# Mutations in a minibinder against an Acinetobacter LysM protein

The target was a LysM peptidoglycan-binding domain-containing protein from Acinetobacter, possibly only part of the full protein, and the binder was a 93-residue helical minibinder. Nothing was tested in the laboratory: all structures and effects on binding were computed.

Target sequence: TLSQAVHNRTAKSSPKAVVAGKNTEKYTVKAGESLNAIASRAGISVRELAEMNALKANANLQRGQNIVIPKTVVEYKVKRGDTLIGLASKYGLETTLLAELNNLTPSTQLRIGDIIKVPNL

Starting binder: SEAKAEKKLLREVARLMKKRNARIFLREALSHKPGSKEYKLQSRILASFAARKLIKDKKIRKEMYRLAELYFKEGDKKARKELKKILKKVKKQ

Backbone model:
Amino acid sequence: TLSQAVHNRTAKSSPKAVVAGKNTEKYTVKAGESLNAIASRAGISVRELAEMNALKANANLQRGQNIVIPKTVVEYKVKRGDTLIGLASKYGLETTLLAELNNLTPSTQLRIGDIIKVPNL
Amino acid sequence: SEAKAEKKLLREVARLMKKRNARIFLREALSHKPGSKEYKLQSRILASFAARKLIKDKKIRKEMYRLAELYFKEGDKKARKELKKILKKVKKQ
């Protein structure tokens, strides 16, 4: 319980890079890849990718260099009023597919605080 | 191979949309082994998203959803041909 009490005091109260860090993954640069090409495939602007990595937008990348890119699927904490139908509509999915992504049925009632997987849009 | 045909179709779907969300869905689908449960699900998610964004006629949109299930989940190769027909019509608009 002492461990839990310590973790509660450090609960996320900051809207900073810590949240962005939770939604990123490592990417190993391939030979000849530009930051612009990687950003395009990752679905973000080159400016955003550069900022995430503390790089200039025109930075030259080396093969084997590790950078971070956004995750494709992220965790979402269910809020009051959320439903699978409503969330599926928000993310442009059929309800059955969002349910399937989460090993749920389309009729599952979500509870406040549940953690579900959603596309990182 | 059929895996190659599946990936080609997924890339074509994402290319037609030219949207951040499409590239994210494509990247997620292609990160899984072809034939896996995850690959099939993510392929269907990309197709469903594309149908919603590219097709305004609700009847045709539902048909694309059905065909995506038949092809990506059930492996029905005839459904791939019909999906290509729908995408070809979308390209011409």
């Amino acid at each position: 319980t002492l461990s839990q009490a310590v973790h509660n005091r450090t609960a996320k109260s900051s809207p900073k890079a810590v949240v962005a860090g939770k939604n990123t993954e490592k990417y190993t640069v391939k030979a000849g890849e530009s930051l612009n090409a990687i950003a395009s495939r990752a679905g973000i602007s080159v400016r955003e990718l550069a900022e995430m990595n503390a790089l200039k937008a025109n930075a030259n990348l080396q093969r084997g260099q590790n950078i971070v890119i956004p995750k494709t699927v992220v965790e979402y904490k269910v809020k009051r009023g959320d439903t699978l139908i409503g969330l599926a509509s928000k993310y442009g999915l059929e309800t059955t597919l969002l349910a399937e992504l989460n090993n749920l049925t389309p009729s599952t009632q979500l509870r406040i605080g549940d953690i579900i997987k959603v596309p990182n849009l | 191979s059929e895996a190659k045909a599946e990936k080609k179709l997924l890339r074509e779907v994402a290319r037609l949309m030219k949207k951040r969300n499409a590239r994210i869905f494509l990247r997620e689908a292609l990160s899984h082994k072809p034939g896996s449960k995850e690959y099939k699900l993510q392929s269907r998610i990309l197709a469903s998203f594309a149908a919603r964004k590219l097709i305004k006629d609700k009847k045709i949109r539902k048909e694309m959803y059905r065909l995506a299930e038949l092809y990506f989940k059930e492996g029905d190769k005839k459904a791939r041909k019909e999906l290509k027909k729908i995408l070809k019509k979308v390209k011409k608009q």

The site had two neighboring regions. Binder helix 2 lay against one, formed by target Glu25, Ser40 to Gly43 and Ile69 to Val73. Helix 3 covered the other, where target Leu93, Leu97 and Leu101 sat beside Gly92, Glu94 and Glu100. Helix 2 also reached Pro119 and Leu121 at the target's C-terminal end.

## 1. Lys19→Glu and Arg80→Tyr

With Lys19→Glu and Arg80→Tyr, predicted binding improved. Neither position, one in a loop and the other in helix 5, made steady contact with the target before or after. The pair lowered the binder's positive charge, but the contacts did not explain the gain. This variant became the working design.

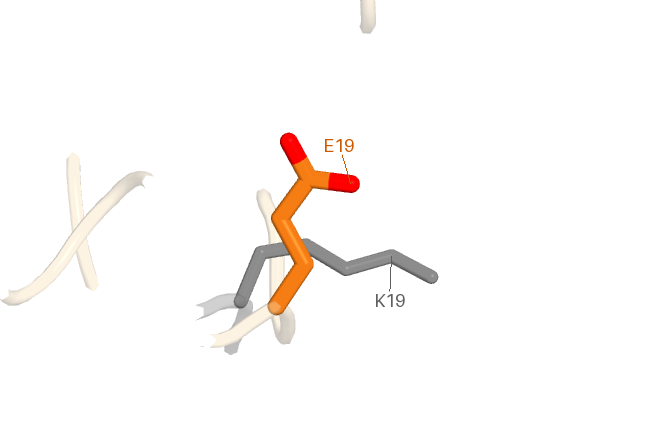
Lys19→Glu, with the old side chain gray and the new one orange; target residues, blue in the close-ups, are too distant to appear here. Here and below, any dashes link polar atoms that lie close in one sampled model; the description keeps to bonds found in a majority of the models.

## 2. Glu28→Asp and Ser48→Ala

Glu28→Asp and Ser48→Ala were evaluated together, and the variant was predicted to bind far more weakly than the working design. Glu28 in helix 2 had hydrogen-bonded to target Thr72 and rested against Thr72 and Val73, while Ser48 in helix 3 only grazed target Glu94 and Leu97. No reliable binding arrangement emerged, leaving the effects of the shorter acid and the missing hydroxyl unresolved.

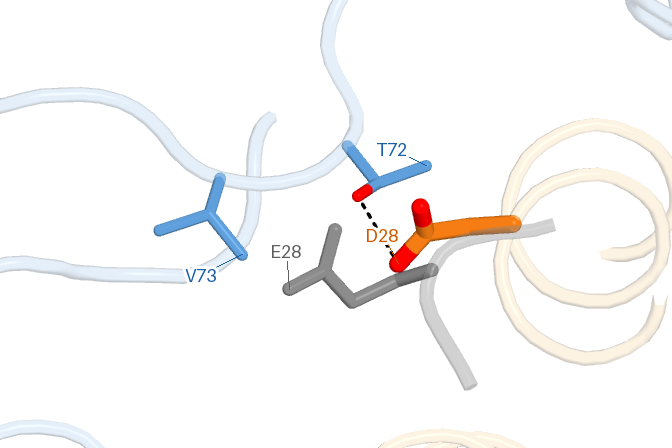
Glu28→Asp beside target Thr72 and Val73.

## 3. Gln42→Tyr and Arg44→Gly

Gln42→Tyr and Arg44→Gly, applied to helix 3, yielded a much looser predicted binder. Arg44 had lain against target Leu97 and formed a salt bridge with Glu100, whereas Gln42 only brushed target Leu101. Glycine can supply neither of arginine's interactions and tends to destabilize helices. That is a plausible cause, although the variant could not be placed confidently and tyrosine may have contributed.

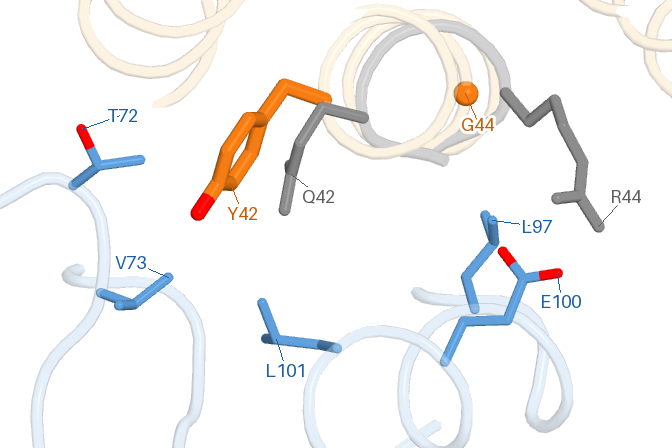
Arg44→Gly and Gln42→Tyr, with target residues including Leu97, Glu100 and Leu101.

## 4. Arg20→Met and Arg27→Glu

With Arg20→Met and Arg27→Glu in helix 2, predicted binding weakened sharply. Arg20 had hydrogen-bonded to the backbone of target Gly43. Arg27 had formed a salt bridge with target Glu25, hydrogen-bonded to the Ala42 and Pro70 backbones, and packed against Ala42, Ile69 and Thr72. The variant had no dependable pose, but glutamate would be expected to repel Glu25 and cannot donate those hydrogen bonds.

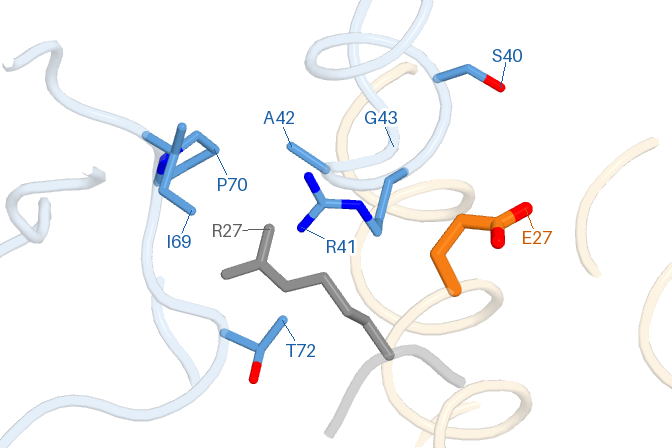
Arg27→Glu near target Ala42, Ile69, Pro70 and Thr72.

## 5. Ile24→Thr and Phe49→Thr

The variant carrying Ile24→Thr and Phe49→Thr was predicted to bind far more weakly. Thr24 in helix 2 kept the contact with target Thr72, and Thr49 in helix 3 exchanged packing on target Gly92 for a hydrogen bond to its backbone. Binder Phe25 also lost contact with target Leu121. The new bond apparently did not compensate for making two hydrophobic side chains smaller and more polar.

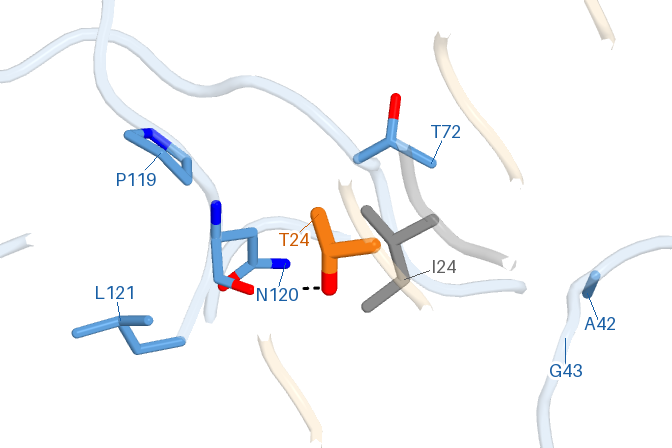
Ile24→Thr amid target Gly43, Thr72, Asn120 and Leu121.

## 6. Arg20→Trp and Phe25→Ser

Arg20→Trp and Phe25→Ser produced a much looser binder in the model. Trp20 lay against target Gly43 and Ile44 without arginine's hydrogen bond. Phe25 in helix 2 had covered target Leu93, Pro119 and Leu121, but serine made no lasting contact. Binder Ile45 and Phe49 gained contacts on that patch, yet the loss of hydrophobic bulk at position 25 may have outweighed them.

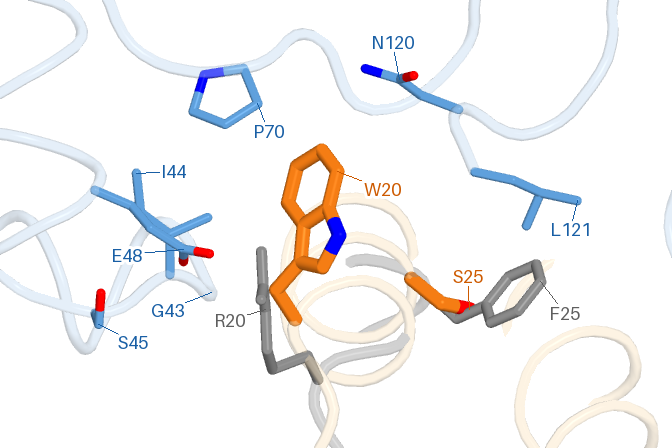
Arg20→Trp and Phe25→Ser, with target residues including Gly43, Ile44 and Leu121.

## 7. Arg20→Val and Leu41→Phe

With Arg20→Val and Leu41→Phe, computed binding fell steeply. Leu41 in helix 3 had fitted against target Glu100 and Leu101. An aromatic ring might crowd that spot, and valine could not reproduce Arg20's hydrogen bond, but without a trustworthy pose neither explanation could be checked.

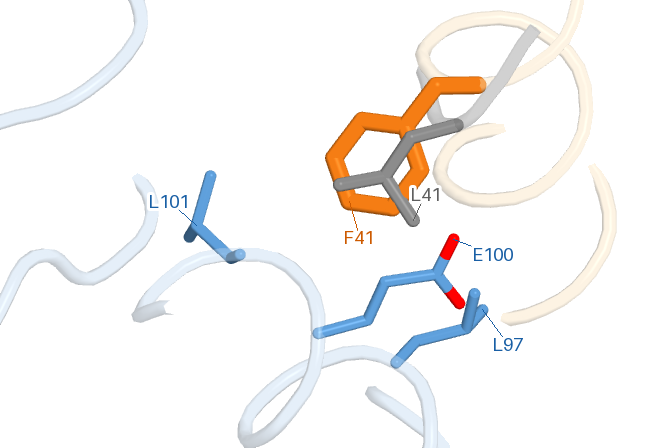
Leu41→Phe beside target Leu97, Glu100 and Leu101.

## 8. Asn21→Glu and Glu28→Asn

Evaluation of Asn21→Glu with Glu28→Asn predicted far weaker binding. Glu21 in helix 2 still touched target Leu121, and Asn28 kept the hydrogen bond and packing with target Thr72, though it no longer reached Val73. These small contact changes did not account for so large a decline.

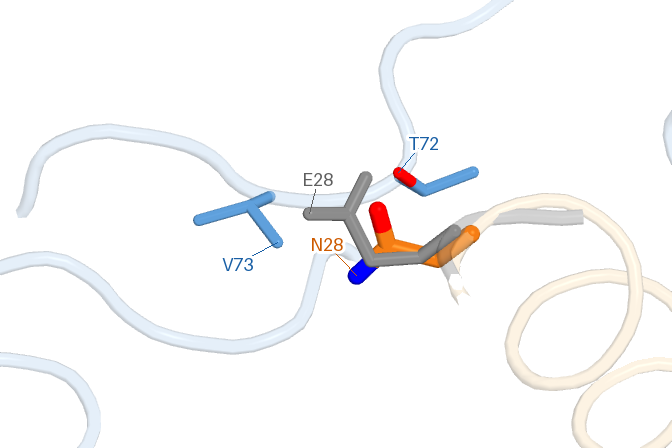
Glu28→Asn beside target Thr72 and Val73.

## 9. Arg20→Ala and Phe25→Val

Arg20→Ala and Phe25→Val gave a much looser predicted binder. Ala20 only skimmed target Gly43, and Val25 made no steady contact, although binder Ile24 gained contact with Gly43, and Ile45 and Phe49 with target Leu93. Valine is hydrophobic but short, suggesting that position 25 needed reach as well as nonpolar character.

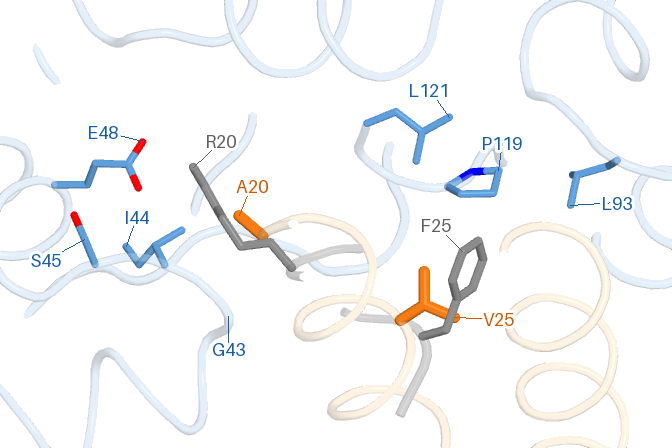
Arg20→Ala and Phe25→Val, with target residues including Gly43, Leu93, Pro119 and Leu121.

## 10. Glu28→Thr and Ser48→Arg

With Glu28→Thr and Ser48→Arg, predicted binding weakened greatly. Threonine is less suited to a helix than glutamate, and arginine put a long, charged side chain where a small one had approached target Glu94 and Leu97. Either could have disturbed the fit; the pose was too uncertain to tell.

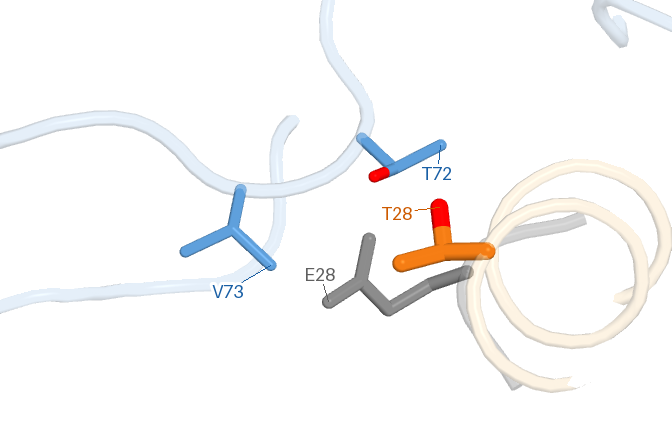
Glu28→Thr near target Thr72 and Val73, with the variant overlaid on the earlier design's pose.

## 11. Arg20→Leu and Arg44→Ile

The combination of Arg20→Leu and Arg44→Ile was predicted to bind far more weakly, and no confident arrangement was found. Both mutations removed a positive charge. Isoleucine might still pack against target Leu97 but cannot pair with Glu100, so this result, like that with glycine, was consistent with a need for Arg44's salt bridge.

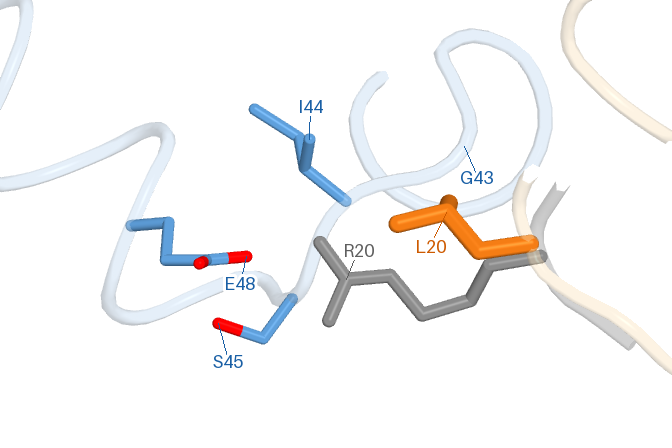
Arg20→Leu near target Gly43, Ile44, Ser45 and Glu48, with the variant overlaid on the earlier design's pose.

## 12. Arg27→Phe and Gln42→Asp

Arg27→Phe and Gln42→Asp yielded a much looser modelled binder, with no reliable pose. Phenylalanine offered bulk but could neither pair with target Glu25 nor hydrogen-bond to the Ala42 and Pro70 backbones. Because Gln42 was peripheral, the loss of Arg27 was the likelier cause.

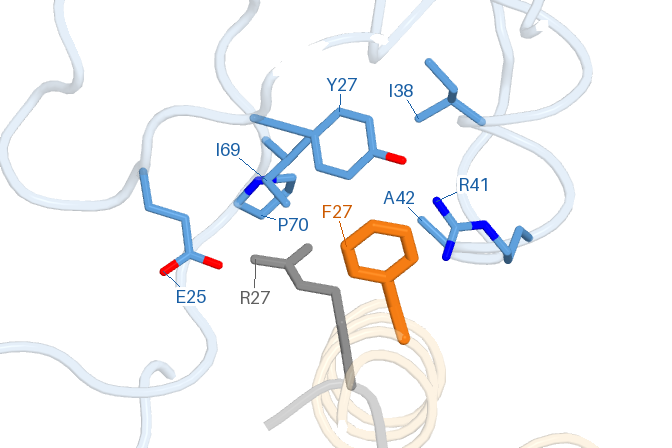
Arg27→Phe among target Glu25, Tyr27, Ala42, Ile69 and Pro70.

## 13. Arg20→Glu and Asn21→Trp

With Arg20→Glu and Asn21→Trp, predicted binding dropped sharply. Trp21 remained against target Leu121, but Glu20 lost the bond to target Gly43 and brought a negative charge close to target Glu48, where repulsion probably contributed. Elsewhere, binder Phe25 gained contact with target Thr72, and Ile45 and Phe49 with Leu93, while Arg27 lost Thr72 and Glu28 lost Val73.

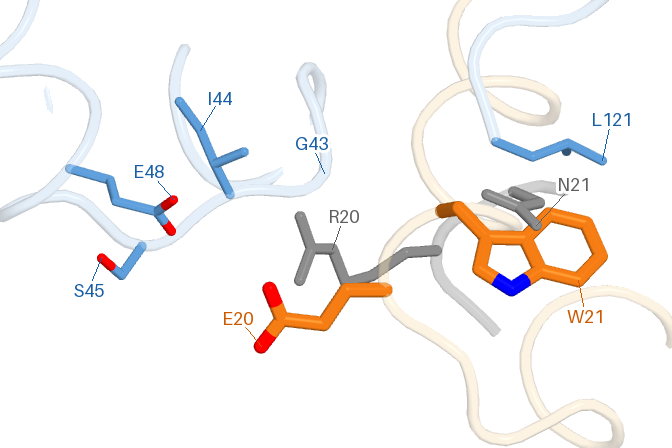
Arg20→Glu and Asn21→Trp, with target residues including Gly43, Glu48 and Leu121.

## 14. Arg20→Asn and Glu28→Ala

The variant combining Arg20→Asn and Glu28→Ala was predicted to bind more strongly. Asn20 only grazed target Gly43, and Ala28 touched target Thr72 without bonding to it or reaching Val73. Neither original hydrogen bond was therefore essential. Alanine favors helices more than the aspartate, asparagine and threonine tried at position 28, which may have helped, but the contacts did not explain the gain and neither mutation was isolated. Both entered the working design.

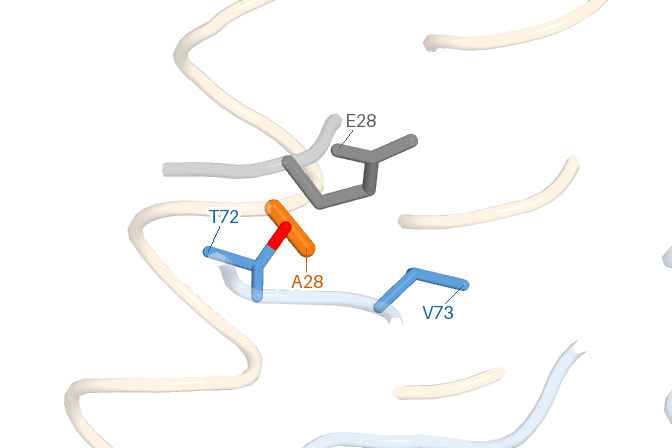
Glu28→Ala beside target Thr72 and Val73.

## 15. Phe25→Leu

Phe25→Leu, applied alone, yielded a tighter predicted binder. Leucine kept the contacts with target Pro119 and Leu121 that serine and valine had lost. Binder Arg27 also gained a hydrogen bond to the backbone of target Ala42, Leu41 reached target Leu97, and Phe49 reached Leu121. Leucine seemingly spanned the gap while letting its neighbors settle more closely. The mutation was carried forward.

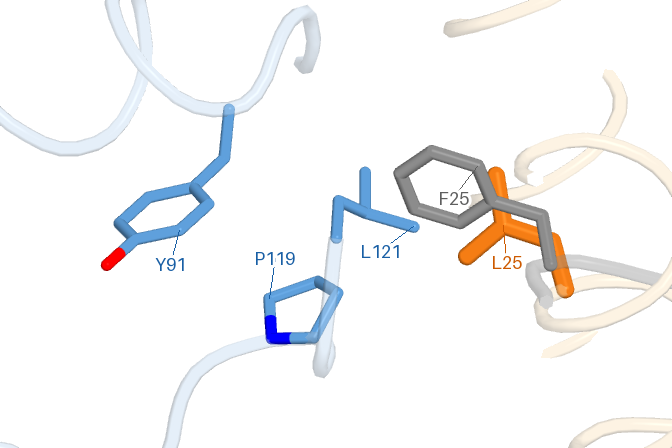
Phe25→Leu beside target Tyr91, Pro119 and Leu121.

## 16. Phe49→Met

With Phe49→Met, predicted binding weakened. Phenylalanine had lain against target Gly92 and Leu121; methionine left Gly92 and touched Leu93, Pro119 and Leu121. Binder Arg23 gained contact with target Gly43, but Ile24 lost target Leu121, Leu25 lost Pro119, and Leu41 lost Leu97. The rigid ring may have supported the surrounding packing better than a flexible chain, so Phe49 was retained.

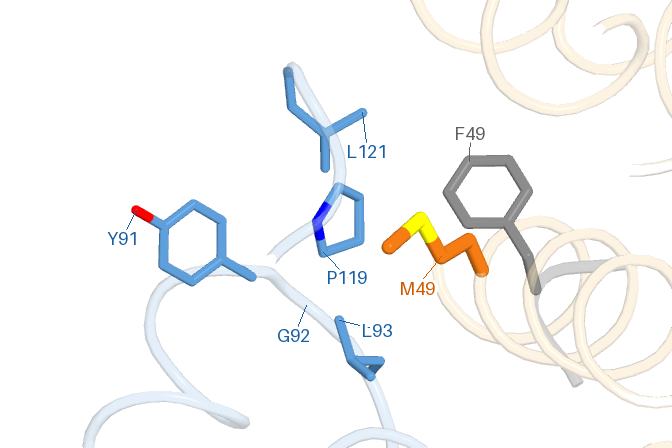
Phe49→Met among target Gly92, Leu93, Pro119 and Leu121.

## 17. Leu41→Tyr and Arg52→Glu

Leu41→Tyr and Arg52→Glu were evaluated together in helix 3 and gave far weaker predicted binding. Leu41 had nestled against target Leu97, Glu100 and Leu101, and Arg52 against target Gly92. Tyrosine may have been too bulky, and Glu52 could have repelled nearby target Glu94, but no credible pose was available to confirm either.

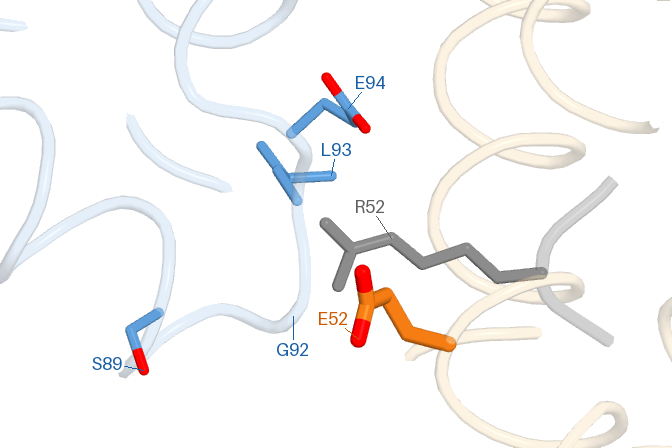
Arg52→Glu near target Ser89, Gly92, Leu93 and Glu94.

## The final design

The best design was variant 15, carrying Lys19→Glu, Arg20→Asn, Phe25→Leu, Glu28→Ala and Arg80→Tyr. It was predicted to bind far more strongly than the starting binder, with a confidently modelled interface.

Final binder: SEAKAEKKLLREVARLMKENNARILLRAALSHKPGSKEYKLQSRILASFAARKLIKDKKIRKEMYRLAELYFKEGDKKAYKELKKILKKVKKQ

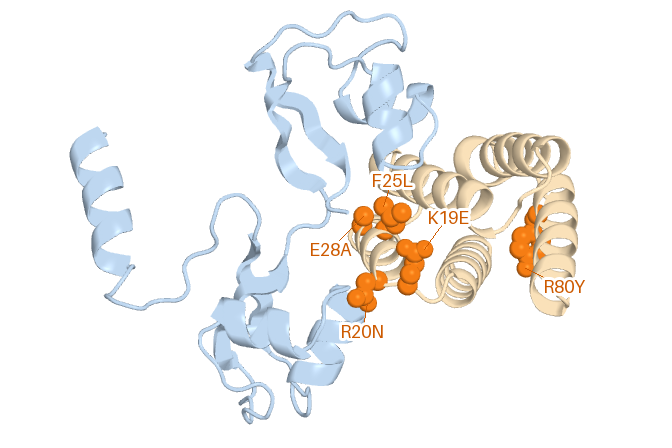
The final complex, with the target pale blue, the binder pale orange and side chains that differ from the start shown as orange spheres.

## What the target wants from a binder

The predictions favor a hydrophobic center flanked by charge pairs. Binder Ile24, Leu25 and Phe49 converge on target Leu121, while Leu41 and Ile45 cover Leu93, Leu97 and Leu101. Single mutations support leucine over phenylalanine at position 25 and phenylalanine over methionine at 49.

The remaining preferences are less certain because they rest on paired mutations. The predictions favor Arg27 for target Glu25 and the neighboring backbone, Arg44 for target Glu100, and asparagine at 20 together with alanine at 28. Binder Arg23 and Tyr65 add hydrogen bonds to target Ser40 and Glu94, but were never varied.

The predictions disfavor short side chains at 25, threonine at 24 and 49, aromatic rings at 41, and acids at 20, 27 or 52, each of which lies near a target glutamate.